Mutations in a minibinder against uridine kinase

The target is uridine kinase, possibly a single domain of it: MTVRVDRVRDLLARLHARPRRRLTLLVGLDGTDAGGRPQLAQALSENDPHLKVVSLSQFVAEGDEGSVDWRRLRSRVLLQLVRGSAAEFEDASGHPQHLAAGGMVLVEGLGACRRQLASSYDYRIWVERSGESRSHEVELYLAEHAADRSADLRADCSDLTRLRERGEFLQL

The starting design is a helical minibinder of 63 residues: MDFYEEAVADAESEEEREEYEAWLSIQRSIDAEAARSGGRMDYLERYRRFNAALDEHERRRAA

Folding the sequences together gives this model.
Amino acid sequence: MTVRVDRVRDLLARLHARPRRRLTLLVGLDGTDAGGRPQLAQALSENDPHLKVVSLSQFVAEGDEGSVDWRRLRSRVLLQLVRGSAAEFEDASGHPQHLAAGGMVLVEGLGACRRQLASSYDYRIWVERSGESRSHEVELYLAEHAADRSADLRADCSDLTRLRERGEFLQL
Amino acid sequence: MDFYEEAVADAESEEEREEYEAWLSIQRSIDAEAARSGGRMDYLERYRRFNAALDEHERRRAA
Repeated sequence: MTVRVDRVRDLLARLHARPRRRLTLLVGLDGTDAGGRPQLAQALSENDPHLKVVSLSQFVAEGDEGSVDWRRLRSRVLLQLVRGSAAEFEDASGHPQHLAAGGMVLVEGLGACRRQLASSYDYRIWVERSGESRSHEVELYLAEHAADRSADLRADCSDLTRLRERGEFLQL
Repeated sequence: MDFYEEAVADAESEEEREEYEAWLSIQRSIDAEAARSGGRMDYLERYRRFNAALDEHERRRAA
């Protein structure tokens, strides 16, 4: 069942209502909606100063030929945060990044909830548009990783995308 | 499968595998302690114990 996201504060409240099992709460934000997915991540971080966003784009080699280096994401970020440590990594441009332990870290990108990463997350979101067709590559991804069916929330961000494309801020 | 177990299975070097195996061993020890406490060990106590054990492990390797 896909849920329309029209109030970011309600989603934040849902995330914060989860029992704390770790020092850092980890959220996986996967999905085929290339516009809505990062816009949701940004809207969430704008409404929670303790929420940090890690994008899969920070772990992709330059150009479209590069794949996501999910092994480096796992070793430098997810394993560190799961054990309660801060994380240190270099983004795709070679710039050092630091994620303090605690709060909430949201990992955003198509592939964020692949099976090798999925068990690290305390909550998983799949973002898609209703009626959107899926490419062959996405079908293969979902057949192997079930990132849509195994998600805790399937979200439609069409309203959020429309508001942000017009330069409007979400009502808080 | 536990997230550390998956990391060990996918390790790309012997050094990386040994590091993850140490982390997994520490987690299993803490899980056993938590089970004996009937679930009374909260996440802050688990965090403290994990990092203390890892610090001790690192000292032994350096010696």

The site on the target includes a helical stretch from Trp70 to Arg83, where leucines and a valine lie among arginines, and the adjoining Gly84 and Ser85. It also takes in the loop from Arg20 to Leu23 and a segment from Arg115 to Ser120. All structures and changes in binding described here are computed, and none has been checked by experiment. Each variant is compared with the working design, the best one so far. At first this is the starting design, which has no reliable placement on the target.

The first variant carries Leu54Glu, which puts an acid in place of a hydrophobic side chain in the binder's third helix. Without a settled pose, the leucine has no known partners. The variant ranks about the same and is not kept. Its placement is also uncertain, so there are no contacts to interpret.

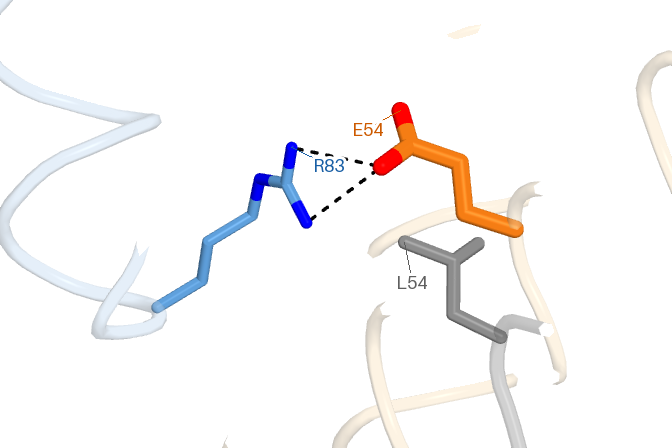
Leu54Glu is shown with target Arg83, with the old side chain in gray, the new one in orange and the target in blue. Throughout, dashed lines are the polar contacts of just the one model drawn; the description keeps to bonds found in a majority of the models.

Glu6Arg reverses a charge in the first helix, where the glutamate's contacts are likewise unknown. Predicted affinity is essentially unchanged, and the starting design stays. The new arginine lies against target Gln116 and close to the positive charge of target Arg115, so repulsion may offset whatever the packing offers.

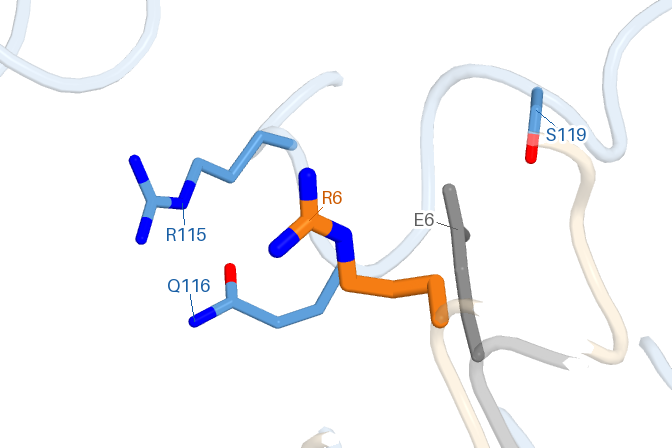
Glu6Arg is shown with target Arg115, Gln116 and Ser119.

In the second helix, Trp23Tyr exchanges a tryptophan with no assignable contacts for a smaller aromatic residue. The predicted effect is neutral, and the mutation is left behind. The tyrosine rests against target Arg83, which apparently is not enough to improve this design.

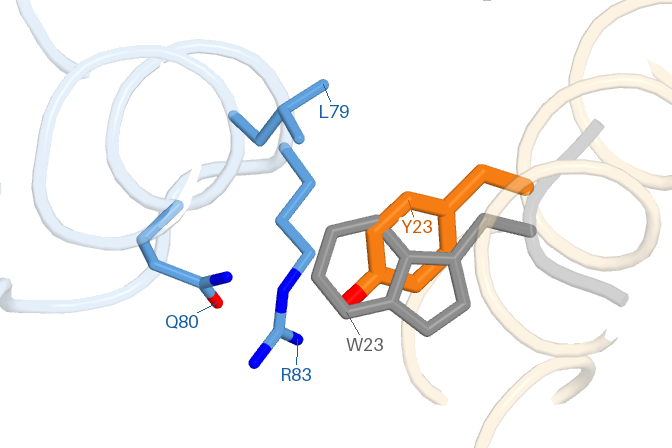
Trp23Tyr appears with target Leu79, Gln80 and Arg83.

Glu12Lys reverses a charge in the loop after the first helix, again with no dependable picture of what the old residue touches. This variant ranks worse and is dropped. It has no reliable pose, so contacts cannot explain the result, though a lysine could be less welcome than an acid near a site so rich in arginine.

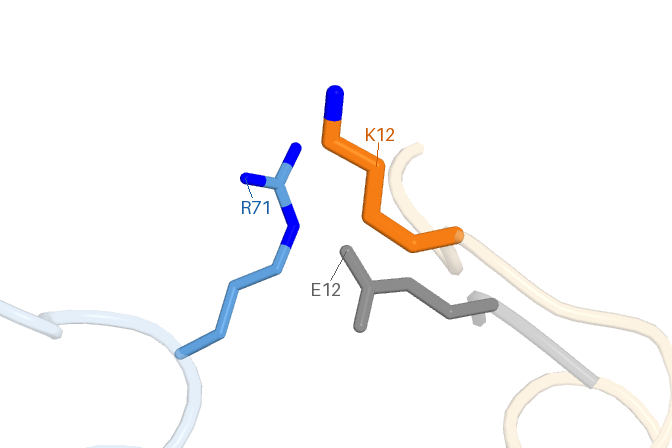
Glu12Lys is drawn with target Arg71.

Tyr4Phe removes the hydroxyl from a ring in the first helix whose partners are so far undefined. Predicted affinity is far higher, and the variant becomes the working design. The binder now has a defined pose, with Phe4 against target Leu79, Val82 and Arg83. A plain phenyl ring probably suits this largely hydrophobic patch because it can be buried without stripping water from a polar group.

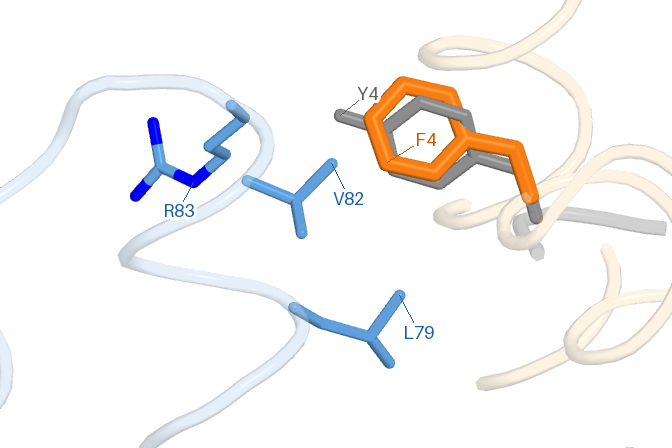
Tyr4Phe is shown with target Leu79, Val82 and Arg83.

One turn along the same helix, Ala7Arg replaces a methyl group that touches target Leu79 with a long, charged side chain. The modelled interaction gets much weaker, so alanine stays. The binder can no longer be placed with confidence. There is probably too little room for arginine here, and its charge may be poorly tolerated among the target's leucines and arginines.

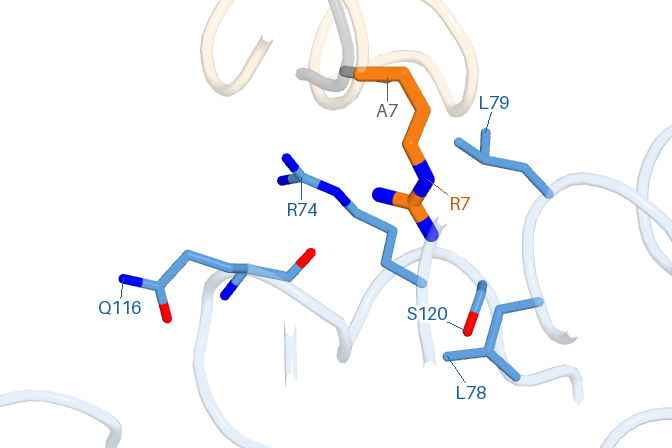
Ala7Arg, laid onto the earlier design's pose, is shown with target Arg74, Leu78, Leu79, Gln116 and Ser120.

Phe50Leu changes a third-helix residue whose ring lies against target Arg83. The predicted effect is strongly negative, and the mutation is discarded. Leu50 makes no lasting contact with the target, and binder Tyr43 loses target Leu23. Meanwhile target Arg83 gains packing from binder Leu54 and salt bridges from binder Asp55 and Glu58. This suggests that the helix shifts without the ring, and that the new ion pairs do not make up for the lost packing.

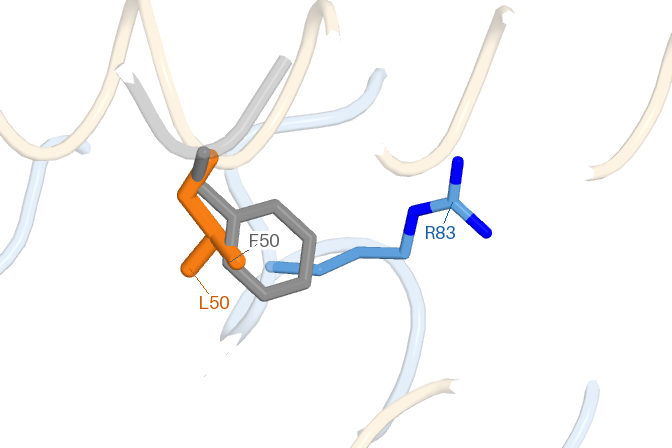
Phe50Leu appears with target Arg83.

Tyr43Gln puts a flexible amide in place of a third-helix ring that lies along the target loop of Arg20, Arg21, Arg22 and Leu23. The variant ranks far worse and is set aside. The glutamine hydrogen bonds to the backbone of Arg21 and still touches Arg21 and Arg22, but it loses Arg20 and Leu23. Binder Asn51 also gains a hydrogen bond to target Arg83. Broad coverage of the loop seems to matter more than these added polar contacts.

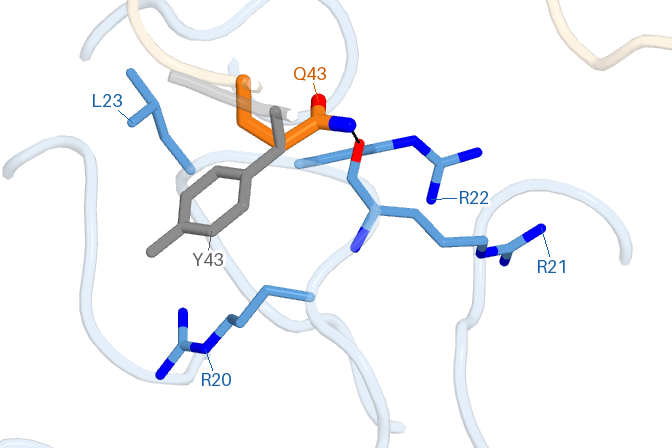
Tyr43Gln is shown with target Arg20, Arg21, Arg22 and Leu23.

Back in the first helix, Phe3Pro alters a residue that nestles among target Arg74, Leu78, Leu79, Val82, Leu117, Ser119 and Ser120. Predicted affinity is lower, and phenylalanine is retained. Proline reaches only the serines, and binder Ala7 comes away from target Leu79. The likely cost is a hydrophobic pocket left unfilled, although proline may also alter the start of the helix.

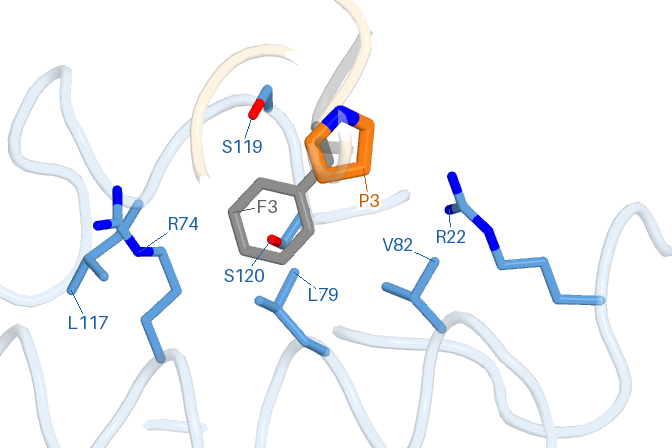
Phe3Pro is drawn with target Arg22, Arg74, Leu79, Val82, Leu117, Ser119 and Ser120.

Tyr47Phe takes the hydroxyl off a third-helix ring that contacts target Leu23 and Gly84. The modelled interaction is about as strong as before, and the working design keeps its tyrosine. Phenylalanine touches the same residues, which suggests that the ring makes the contact and the hydroxyl matters little either way.

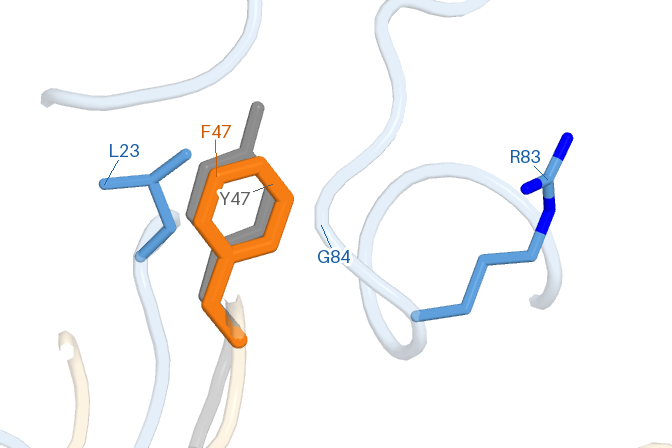
Tyr47Phe appears with target Leu23, Arg83 and Gly84.

Asn51Gln adds a methylene to a third-helix amide that only grazes target Arg83. The variant ranks better and becomes the working design, now carrying both Tyr4Phe and Asn51Gln. The glutamine forms a hydrogen bond to the backbone of Arg83, while binder Leu54 settles against that arginine and binder Glu58 forms a salt bridge with it. The extra length plausibly lets the amide reach the backbone with the rest of the helix well placed.

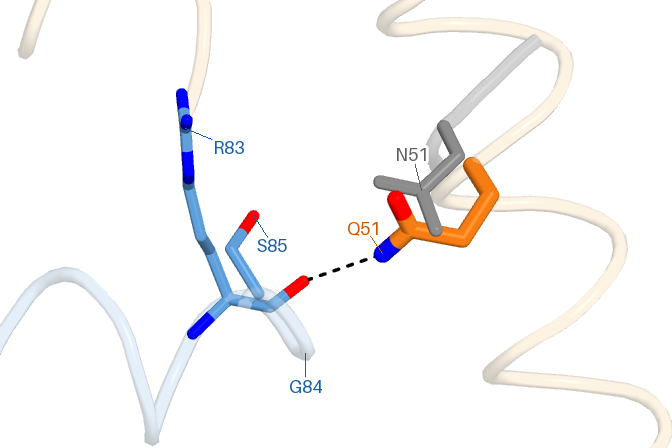
Asn51Gln is shown with target Arg83, Gly84 and Ser85.

On this background, Tyr43Leu substitutes a branched aliphatic side chain for the ring that spans target Arg20 to Leu23. Predicted affinity is much lower, so the mutation is not adopted. Leucine still meets the loop's arginines but misses Leu23. Farther along the binder helix, Gln51 loses its hydrogen bond and Glu58 its salt bridge to target Arg83. Hydrophobicity alone appears insufficient, and the tyrosine's shape may help position the whole helix.

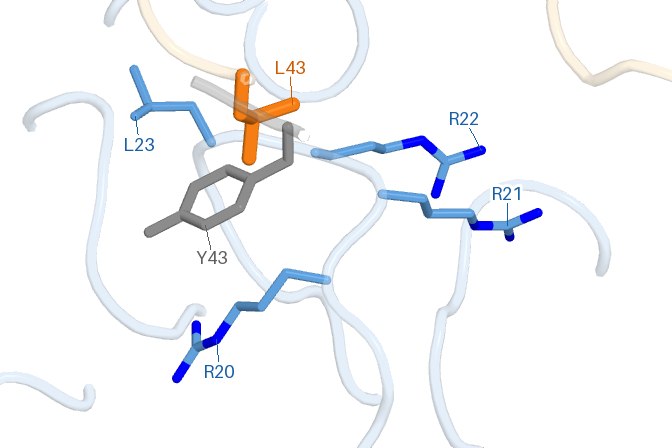
Tyr43Leu is drawn with target Arg20, Arg21, Arg22 and Leu23.

Trp23Tyr is now made in the current working design, where the tryptophan contacts target Leu79 and Arg83. The predicted effect is negative, and tryptophan stays. The tyrosine lies against Arg83 and hydrogen bonds to it but gives up Leu79, and binder Phe3 loses target Leu117. The same mutation is neutral in the starting design, so the larger ring may pay off only once the surrounding interface is established.

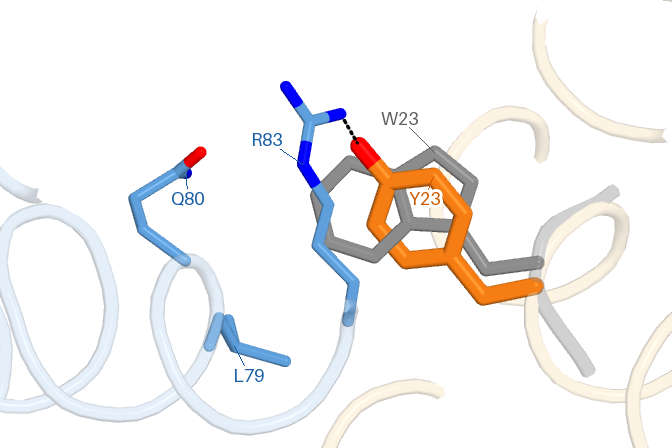
Trp23Tyr is shown with target Leu79, Gln80 and Arg83.

Tyr43Gln also returns, this time alongside Gln51, replacing the tyrosine that covers target Arg20 to Leu23. The modelled interaction gets far weaker, and the working design is unchanged. Gln43 touches target Arg21 and Arg22 and hydrogen bonds to the backbone of both, but leaves Arg20 and Leu23 uncovered. Binder Gln51 gains a hydrogen bond to target Ser85, while binder Leu54 and Glu58 lose target Arg83. In both backgrounds, hydrogen bonds seem a poor exchange for the ring's packing.

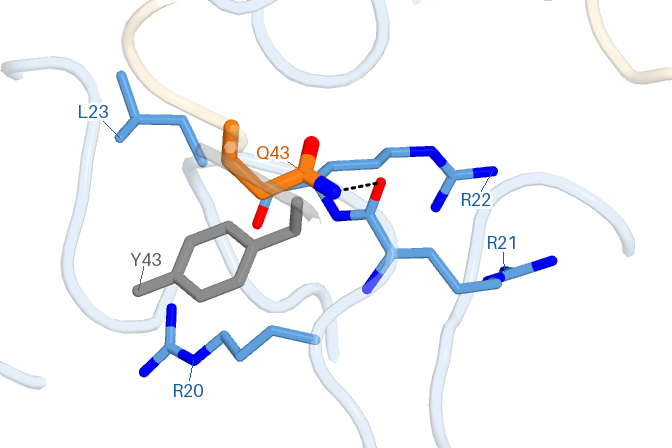
Tyr43Gln appears with the target loop from Arg20 to Leu23.

Phe3Tyr adds a hydroxyl to the ring that sits in the pocket lined by target Leu78, Leu79, Val82 and Leu117. This variant ranks worse and is not carried forward. The tyrosine keeps only target Leu79, Val82 and Ser119. Nearby, binder Phe4 loses target Arg83, binder Ala7 loses target Leu79, and the salt bridge from binder Asp10 to target Arg71 breaks. The pocket probably cannot accommodate the hydroxyl without displacing the first helix.

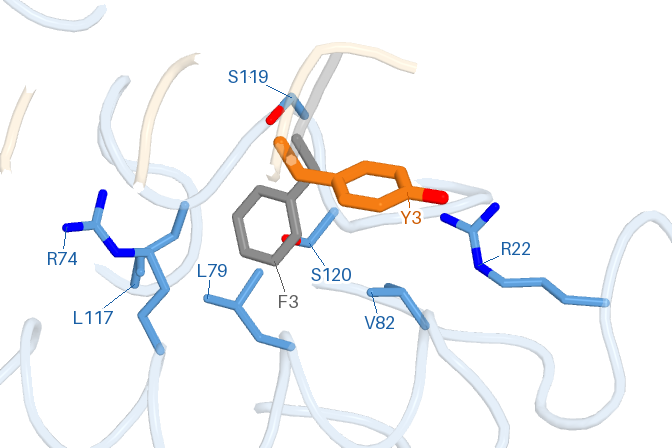
Phe3Tyr is shown with target Arg22, Arg74, Leu79, Val82, Leu117, Ser119 and Ser120.

Tyr43Pro places a compact, rigid residue where the tyrosine lies along target Arg20 to Leu23. Predicted affinity is lower, and tyrosine remains. Proline touches the same loop residues, yet binder Gln51, Leu54 and Glu58 lose their interactions with target Arg83, perhaps because the helix sits differently. Keeping contact with target Leu23 may be why proline costs less than glutamine or leucine.

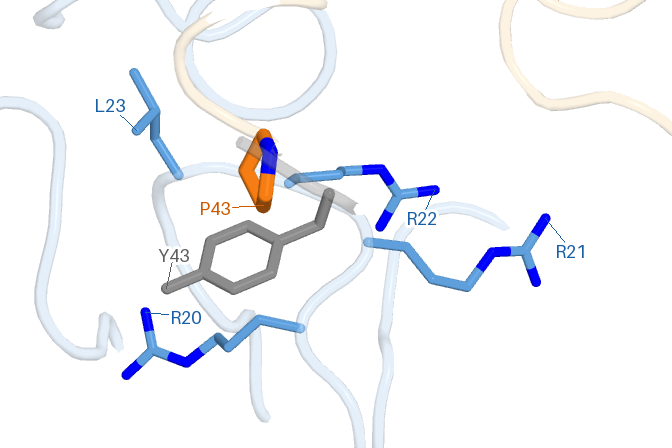
Tyr43Pro is drawn with target Arg20, Arg21, Arg22 and Leu23.

The best design overall carries Tyr4Phe and Asn51Gln. It ranks far better than the starting design, and its interface is predicted with confidence.

Its sequence is: MDFFEEAVADAESEEEREEYEAWLSIQRSIDAEAARSGGRMDYLERYRRFQAALDEHERRRAA

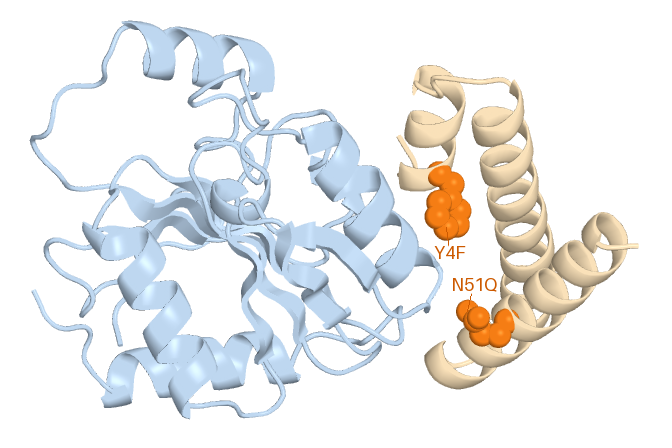
The final complex is shown with the target in pale blue, the binder in pale orange and the side chains from Tyr4Phe and Asn51Gln as orange spheres.

The predictions favor a binder that covers the target's hydrophobic patch around Leu79 and Val82 with closely fitting, nonpolar side chains. Phenylalanine is preferred to tyrosine at binder positions 3 and 4, a small alanine suits position 7, and tryptophan at 23 spans target Leu79 and Arg83. At the rim, binder Asp10 forms salt bridges with target Arg71 and Arg74, binder Glu12 pairs with Arg71, and binder Glu6 hydrogen bonds to target Ser119, though these positions are not tested in the final pose.

On the third helix, the predictions favor tyrosine at 43 across the target's Arg20 to Leu23 loop, either tyrosine or phenylalanine at 47, and phenylalanine at 50 against target Arg83. Glutamine at 51 reaches that arginine's backbone, with binder Leu54 and Glu58 engaging the same residue. They argue against proline at 3, a bulky positive side chain at 7, lysine at 12, and smaller replacements for the rings at 23, 43 and 50, even when those bring new hydrogen bonds or salt bridges.